Substitutions in a minibinder against a DUF6968 domain-containing protein

The target was a DUF6968 domain-containing protein from Hyphomicrobiales, or possibly one domain of it.

Target sequence: MVIATRVLKLRGDNAEIPIRIFAPVEAERSWECTFEIGWPQGVQRKRAAGADAVQALEFALRLIGTLLYSSDLHEAGRLMWDQPGRGYGFPVPNTIRDRLIGDDARLL

The site centered on a target helix bearing Phe59, Arg62, Leu63, Thr66, Leu67 and Ser70, flanked by a strand carrying Lys46 and Arg47 and a loop including Pro93 to Ile96.

The starting binder had 80 residues in three helices: NNVPLSKENKLIVLTLADIARELIKSGQLDKSKVSEWIDQQLEAADIKPEDGKDPGASKKEVVKQMKKDTKETLEELLKQ

Structure prediction before any mutation:
């Protein structure tokens, strides 16, 4: 079911924030890709829908990026992948590109 | 009267509008199907009114506002 994992960490205490991406599955009128973000206060679970498995996965990755950049932990500067301020490596749409930091701003 | 949206839901709106724009420009989404497409995405995303900024708004009213905002944002993106 899980096809990919990325573990972010909180600055200071190194608490882990796992991001899990599940294999896309066919639903009635679309494909759906489920993901989970393991926030300290509880797991956030959402899906993205696409016309096929690849599109559902692609949209899920963008939704993950959106949720990371909208989080209070990001705004507080506490969320990191490898180093603080280096971004998280998930795509985001152009409409929120101005929120990108570090390597995300350079490469995405 | 507009329902207030959480920061998270506002950014989801921006994300969906940009995806819709890409699909329209590539011919993968007909403009006449945008409303249905947005419904599908919002249903899959399991939108919740839990942000505390809109404690009285029902999930249905939040989703309705997000759909309206997504359509409006998409129209702006397509005008350029």
């Amino acid at each position: 079911m899980v096809i990919a994992t990325r573990v972010l960490k909180l600055r200071g205490d190194n608490a882990e924030i796992p991001i899990r991406i599940f294999a896309p599955v066919e639903a009635e009128r679309s494909w759906e890709c489920t993901f989970e973000i393991g926030w300290p206060q509880g797991v956030q679970r959402k899906r993205a829908a696409g016309a096929d498995a690849v599109q559902a996965l692609e949209f899920a990755l963008r939704l993950i990026g959106t949720l990371l950049y909208s989080s209070d932990l990001h705004e507080a500067g506490r969320l990191m992948w490898d180093q603080p301020g280096r971004g998280y490596g998930f795509p985001v749409p152009n409409t929120i590109r101005d929120r990108l930091i570090g390597d995300d701003a350079r490469l995405l | 009267n507009n329902v207030p949206l959480s920061k998270e839901n506002k950014l989801i709106v921006l994300t969906l509008a940009d995806i819709a724009r890409e699909l329209i420009k590539s011919g993968q989404l007909d403009k006449s199907k945008v409303s249905e497409w947005i419904d599908q995405q919002l249903e899959a995303a399991d939108i919740k009114p839990e942000d505390g900024k809109d404690p009285g708004a029902s999930k249905k009213e939040v989703v309705k506002q997000m759909k309206k905002d997504t359509k409006e944002t998409l129209e702006e993106l397509l005008k350029q």

Everything said here about structure and binding comes from computational prediction rather than measurement. Each variant was made from, and compared with, the best design up to that point, called the reference.

1. The variant changing leucine 14 to tryptophan was predicted to be strongly affinity-lowering. Leu14, in the binder's first helix, had rested against target Ile96 and hydrogen-bonded through its backbone to target Thr95. With tryptophan, the binder could not be placed reliably, perhaps because the ring was too bulky beside this loop. Leucine stayed.

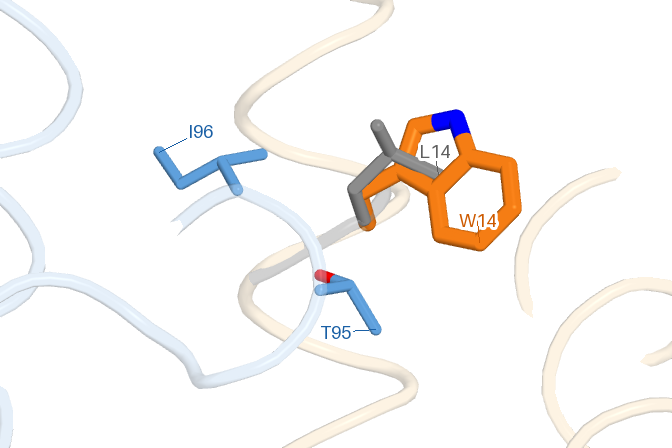
Leucine 14 to tryptophan beside target Thr95 and Ile96, with the old side chain gray, the new one orange and target residues blue. In every panel, a dashed line is a polar contact in that particular model; the description keeps to bonds found in a majority of the models.

2. Changing tryptophan 37 to isoleucine seemed to leave predicted affinity far lower. Trp37, in the binder's second helix, had only grazed target Phe59, yet no dependable binding arrangement emerged without it. So marginal a contact did not explain the loss; the ring may have supported the binder's own fold. Tryptophan was retained.

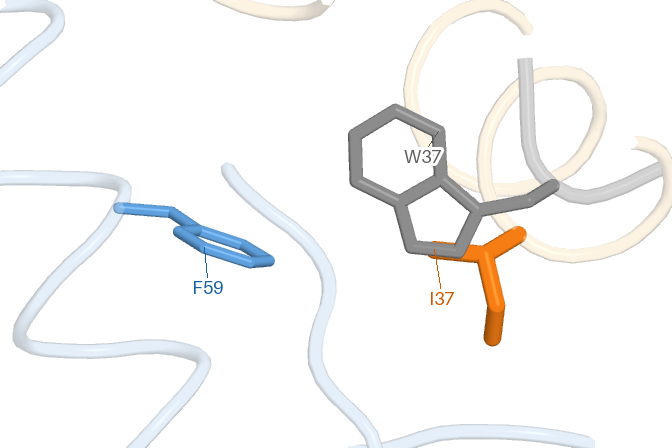
Tryptophan 37 to isoleucine, with target Phe59.

3. Computationally, the binder carrying isoleucine 19 to methionine bound favorably compared with the reference. Both side chains lay against target Phe59 and Arg62 from the first helix, while binder Lys7 stopped packing against target Glu75. The contacts showed no obvious gain, though the longer, more flexible methionine may have fitted that surface better. This variant became the reference.

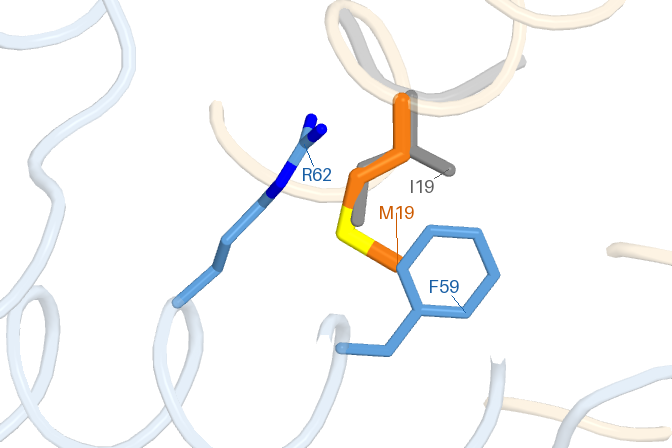
Isoleucine 19 to methionine, with target Phe59 and Arg62.

4. Were isoleucine 12 to arginine adopted, the target would be expected to be held far more weakly. Ile12, in the binder's first helix, had brushed target Thr66 and Leu67, whereas arginine lay against target Leu63. Binder Glu8 gained a salt bridge to target Lys46, but backbone bonding from binder Ala44 and Ala45 to the target strand was disrupted. A charge probably suited this largely nonpolar patch poorly, and the substitution was dropped.

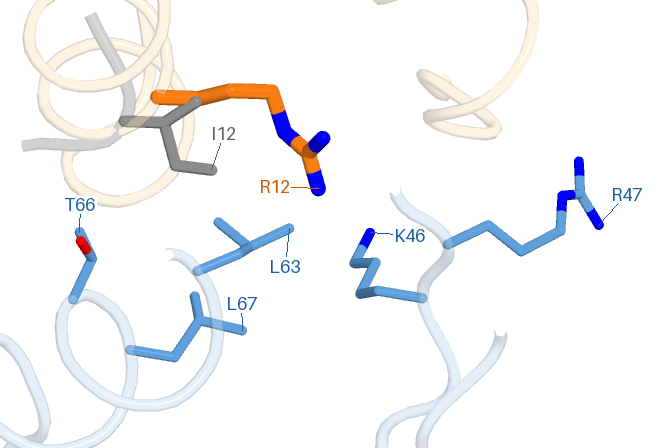
Isoleucine 12 to arginine, with target Lys46, Arg47, Leu63, Thr66 and Leu67.

5. Aspartate 18 to tyrosine was classed by the prediction as strongly affinity-lowering. Asp18, in the binder's first helix, had sat against target Pro93 and Thr95, and the variant had no trustworthy placement. The loop may have accommodated a short polar side chain more easily than a large ring. The reference stood.

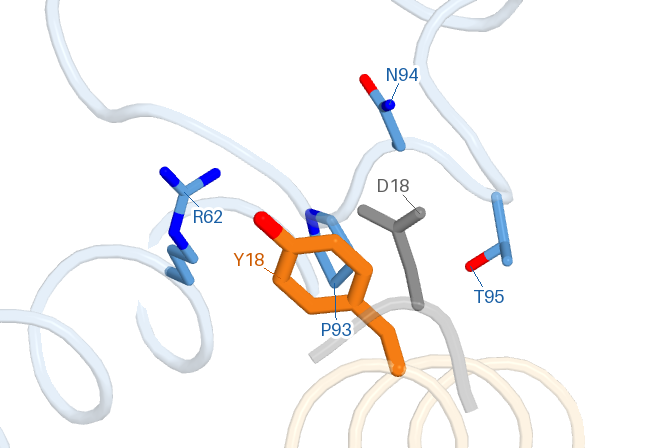
Aspartate 18 to tyrosine, with target Arg62, Pro93, Asn94 and Thr95.

6. Together, lysine 7 to asparagine, alanine 44 to glutamate and isoleucine 47 to phenylalanine appeared to leave computed affinity much lower. In the binder's first helix, Asn7 kept a hydrogen bond to target Ser70 but lacked lysine's salt bridges to target Asp72 and Glu75. In its second helix, Glu44 lost alanine's backbone pairing with target Arg47. Binder loop residue 47 skimmed target Lys46 before and after. Either loss could have mattered, but neither was isolated, and none of the substitutions was kept.

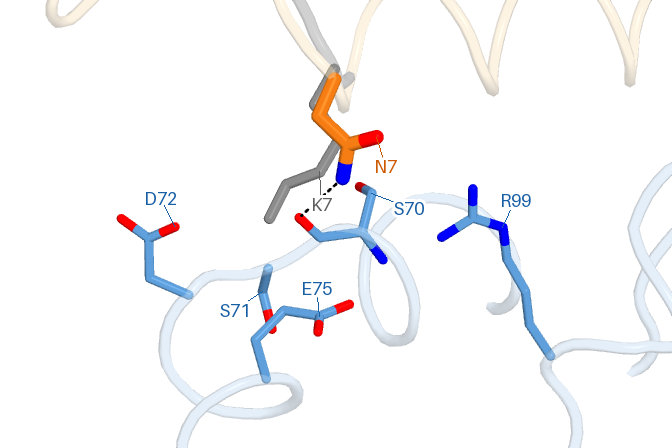
Lysine 7 to asparagine, with target Ser70, Asp72 and Glu75.

7. In the computation, the binder with leucine 11 to phenylalanine bound more favorably than the reference. Leu11, in the binder's first helix, had touched target Ser70 and Ile96; phenylalanine kept both and also reached target Tyr69 and Leu100. The ring probably filled the space between the target's helix and loop more completely. Phe11 was carried forward.

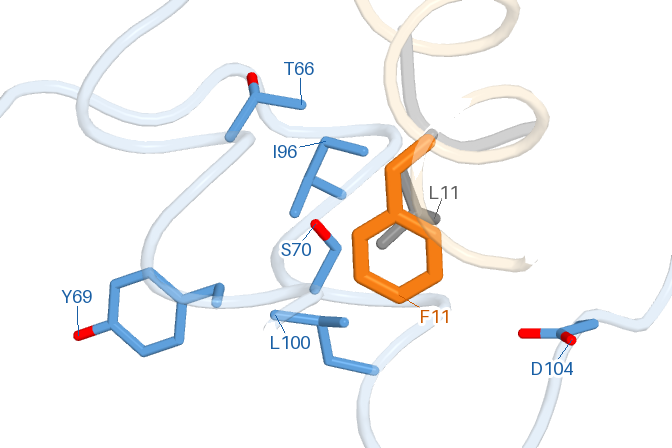
Leucine 11 to phenylalanine, with target Tyr69, Ser70, Ile96 and Leu100.

8. With alanine 45 to leucine, the target was predicted to be held more tightly. At the end of the binder's second helix, Leu45 preserved a backbone hydrogen bond to target Lys46 and added packing against target Lys46 and Leu63. This nonpolar contact apparently outweighed the losses, which included backbone bonds from binder residue 45 to target Arg47 and from binder Asp46 to target Lys46. Leu45 entered the reference.

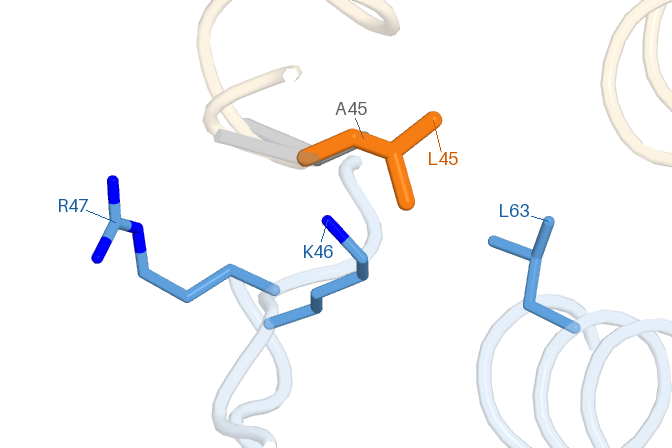
Alanine 45 to leucine, with target Lys46, Arg47 and Leu63.

9. The variant combining glutamate 8 to aspartate, glutamine 28 to histidine and leucine 45 to glutamate was modelled as strongly affinity-lowering. Binder Glu8 and Gln28 had hydrogen-bonded to target Gln44 and Gln55 respectively, and binder Leu45 had met target Lys46 and Leu63. No reliable complex was obtained afterward. Charge near target Leu63 was a plausible cause, but the effects could not be separated, and all were discarded.

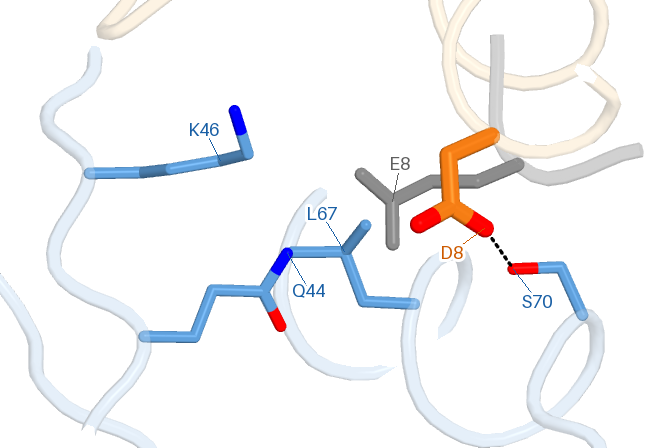
Glutamate 8 to aspartate, with target Gln44, Lys46, Leu67 and Ser70.

10. Glutamate 8 to isoleucine seemed to leave predicted affinity lower. Glu8, in the binder's first helix, had hydrogen-bonded to target Gln44 and leaned on target Leu67, while isoleucine only grazed target Leu67 and Ser70. Binder Ile12 also lost its packing with target Leu67. A new salt bridge from binder Asp51 to target Lys46 apparently did not compensate, and glutamate stayed.

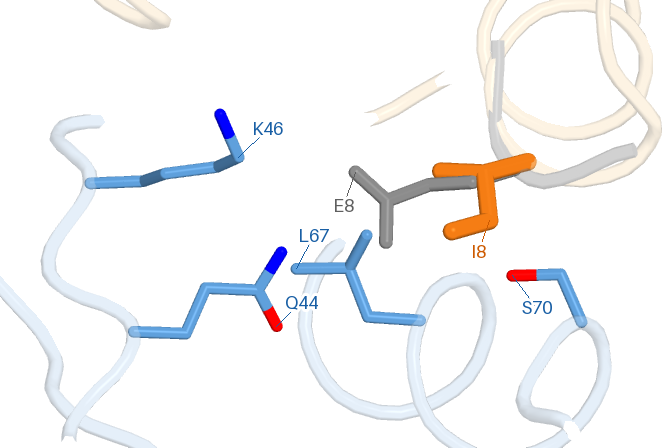
Glutamate 8 to isoleucine, with target Gln44, Lys46, Leu67 and Ser70.

11. Computationally, the binder carrying isoleucine 12 to leucine bound comparably to the reference. Either side chain rested on target Leu67, and binder Gln40 gained a hydrogen bond to the backbone of target Arg29. Set beside the arginine result, this suggested that nonpolar character at a similar size mattered more than branching. The reference kept isoleucine.

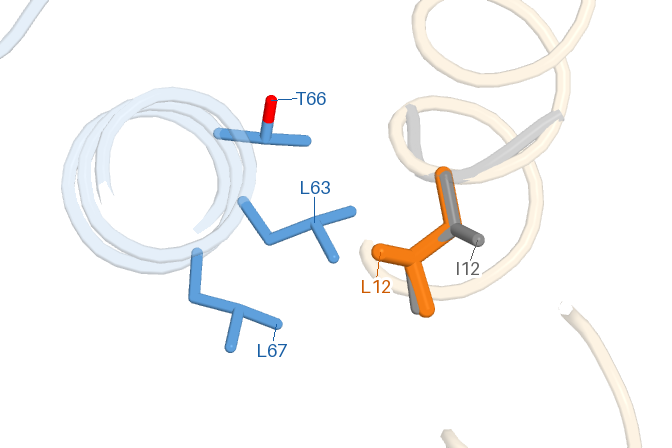
Isoleucine 12 to leucine, with target Leu63, Thr66 and Leu67.

12. Were lysine 31 to glutamate adopted, the target would be expected to be held about as tightly. This position in the binder's second helix made no persistent target contact with either residue, which probably explained why reversing its charge mattered so little. The substitution was not taken forward.

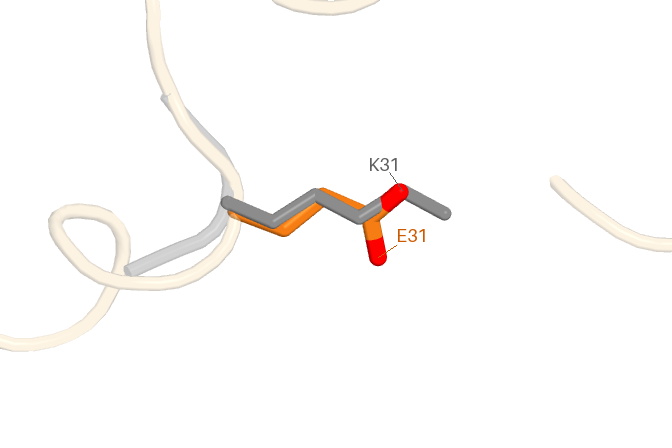
Lysine 31 to glutamate, with no target residue close enough to be drawn.

13. The variant combining methionine 19 to phenylalanine, glycine 56 to alanine and valine 62 to isoleucine was predicted to be affinity-enhancing. Binder Phe19 still covered target Phe59 and Arg62 and now reached target Leu63. Binder Thr15 also met that leucine, and binder Asp18 gained packing and a hydrogen bond with target Asn94. Ala56 and Ile62, in the binder's third helix, had no lasting target contact but may have steadied the fold. No substitution could be credited alone, and all three joined the reference.

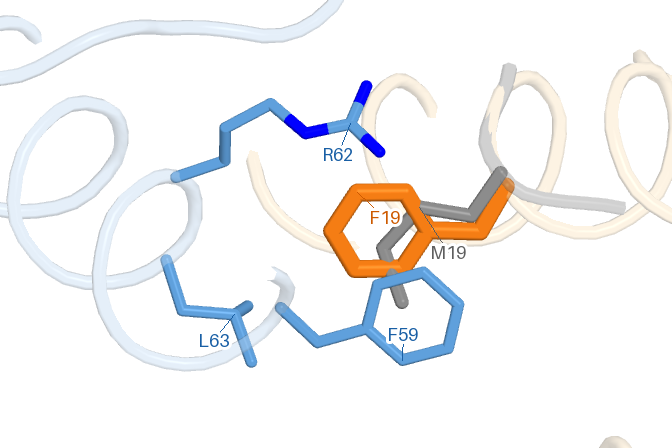
Methionine 19 to phenylalanine, with target Phe59, Arg62 and Leu63.

14. Threonine 15 to tyrosine, aspartate 18 to tyrosine and leucine 23 to serine, all in the first helix, appeared to leave modelled affinity far lower. Binder Tyr15 gained contact with target Phe59 and Arg62 but lacked threonine's hydrogen bond to target Thr66. Binder Tyr18 stayed on the loop without aspartate's bond to target Asn94, and binder Ser23 no longer reached target Phe59. The salt bridge from binder Glu22 to target Arg62 also disappeared. Added bulk seemingly could not replace these interactions, though individual effects were unresolved. The set was dropped.

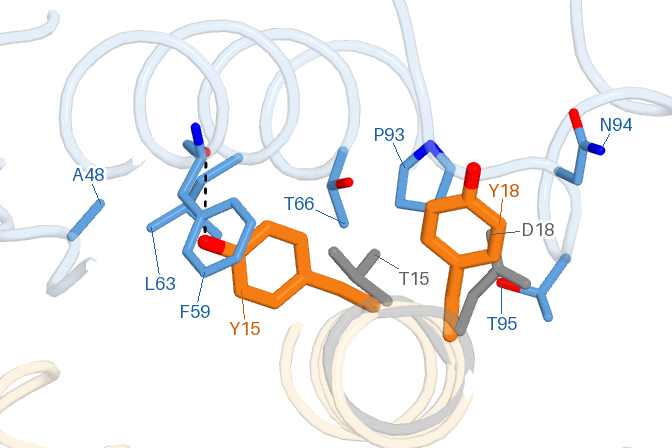
Threonine 15 to tyrosine and aspartate 18 to tyrosine, with target Phe59, Leu63, Thr66 and Pro93 to Thr95.

15. The binder with phenylalanine 11 to serine, arginine 21 to glutamine and glutamine 40 to tryptophan was computed to bind less favorably than the reference. Binder Ser11 hydrogen-bonded to target Arg99 but gave up the ring's packing against target Tyr69, Ser70, Ile96 and Arg99. Binder residue 21 lost a faint contact with target Asn94, and binder residue 40 exchanged a hydrogen bond for packing at target Arg29. Losing the ring was a likely but unisolated cause. The reference was unchanged.

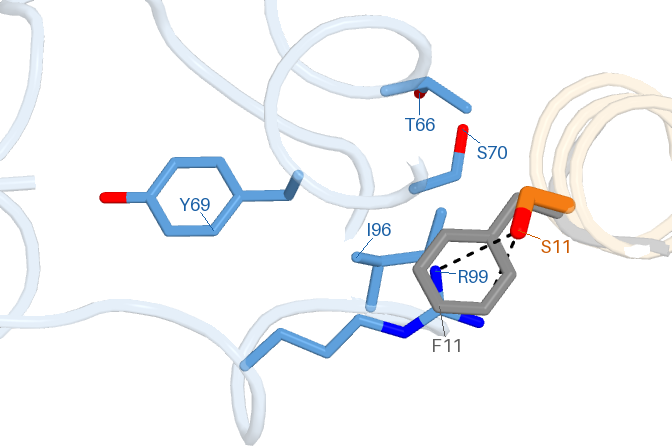
Phenylalanine 11 to serine, with target Tyr69, Ser70, Ile96 and Arg99.

16. With aspartate 46 to asparagine, the target was predicted to be held about equally tightly. Asp46, in a binder loop, had only skimmed target Lys46 and Arg47, and asparagine still skimmed the lysine. The negative charge apparently contributed little despite these basic neighbors. Aspartate remained.

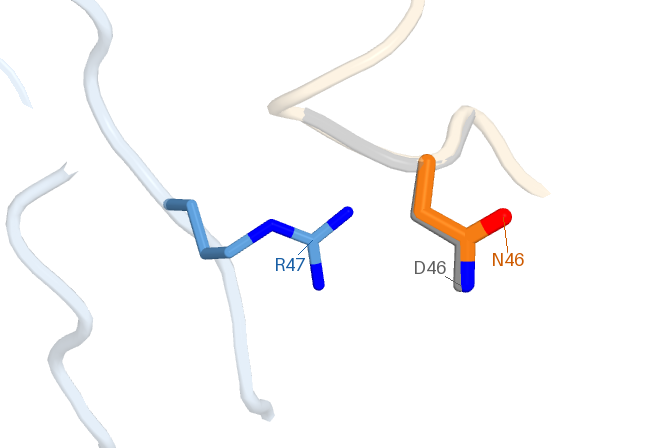
Aspartate 46 to asparagine, with target Arg47.

17. Phenylalanine 19 to alanine was computed to be strongly affinity-lowering. Binder Ala19 still touched target Phe59 but no longer reached target Arg62 or Leu63. Binder Thr15 also left that leucine, and binder Ala44 lost its backbone pairing with target Arg47. New packing by binder Leu14 and Trp37 did not make up the difference, suggesting that a large side chain here supported the surrounding interface. Phenylalanine was retained.

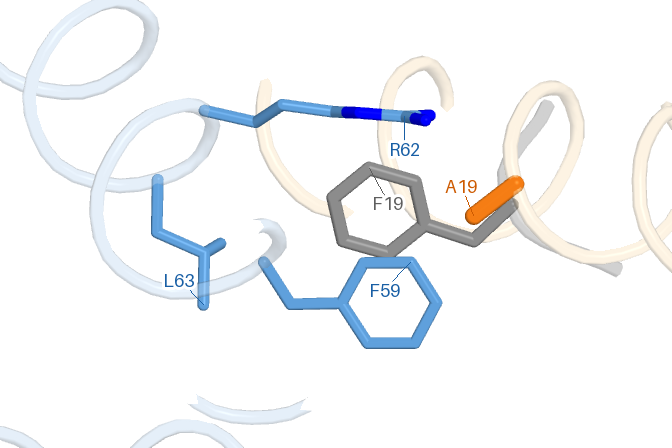
Phenylalanine 19 to alanine, with target Phe59, Arg62 and Leu63.

18. Leucine 45 to arginine seemed to leave predicted affinity far lower. Binder Arg45 still met target Leu63 and hydrogen-bonded to the backbone of target Arg47, but lost leucine's contacts with target Lys46. Binder Ile12 lost its packing with target Leu67, as did binder Thr15 and Phe19 with target Leu63. The long, charged side chain may have unsettled the nonpolar center of the interface. Leucine stayed.

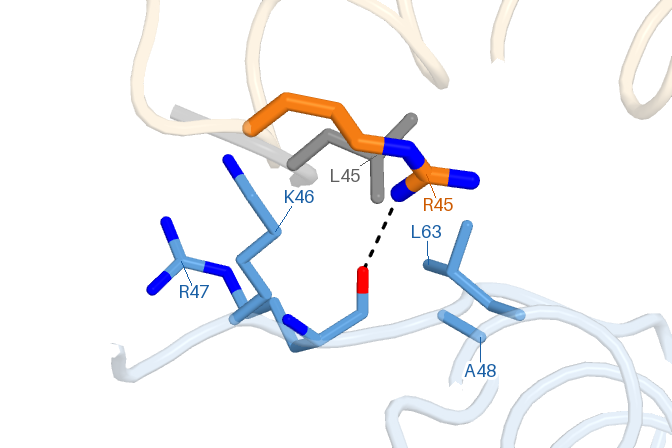
Leucine 45 to arginine, with target Lys46, Arg47, Ala48 and Leu63.

The best design overall was variant 13, which differed from the start by Phe11, Phe19, Leu45, Ala56 and Ile62. It was predicted to bind far better than the starting design, and its interface was modelled with confidence.

Final sequence: NNVPLSKENKFIVLTLADFARELIKSGQLDKSKVSEWIDQQLEALDIKPEDGKDPAASKKEIVKQMKKDTKETLEELLKQ

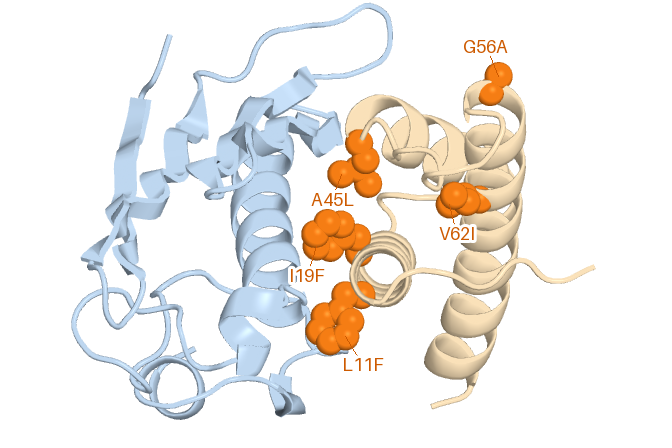
The whole final complex, with the target pale blue, the binder pale orange and the side chains that differ from the start as orange spheres.

The predictions favored a binder that covered the target's central helix and its borders with sizeable nonpolar side chains. These were phenylalanine at binder position 11, against target Tyr69 and Ile96; methionine or phenylalanine at 19, over target Phe59 and Arg62; and leucine at 45, against target Lys46 and Leu63. Isoleucine and leucine served about equally at 12. Keeping binder Leu14 and Trp37 was also favored, although the tryptophan hardly touched the target.

Around this center, the predictions favored retaining binder Glu8 for its hydrogen bond to target Gln44, and the short binder Asp18 beside the target loop. The best design also paired binder Thr15 with target Thr66, binder Lys7 with target Glu75, binder Glu22 with target Arg62, and the backbone of binder Ala44 with that of target Arg47, though none of these was tested alone.

The predictions disfavored arginine at binder positions 12 and 45, alanine at 19, and large rings at 14 or 18 against the target loop. Charge changes at the peripheral positions 31 and 46 made little difference. Added bulk was favored where it extended nonpolar packing, but seemingly not where it crowded the loop or brought charge into the center of the site.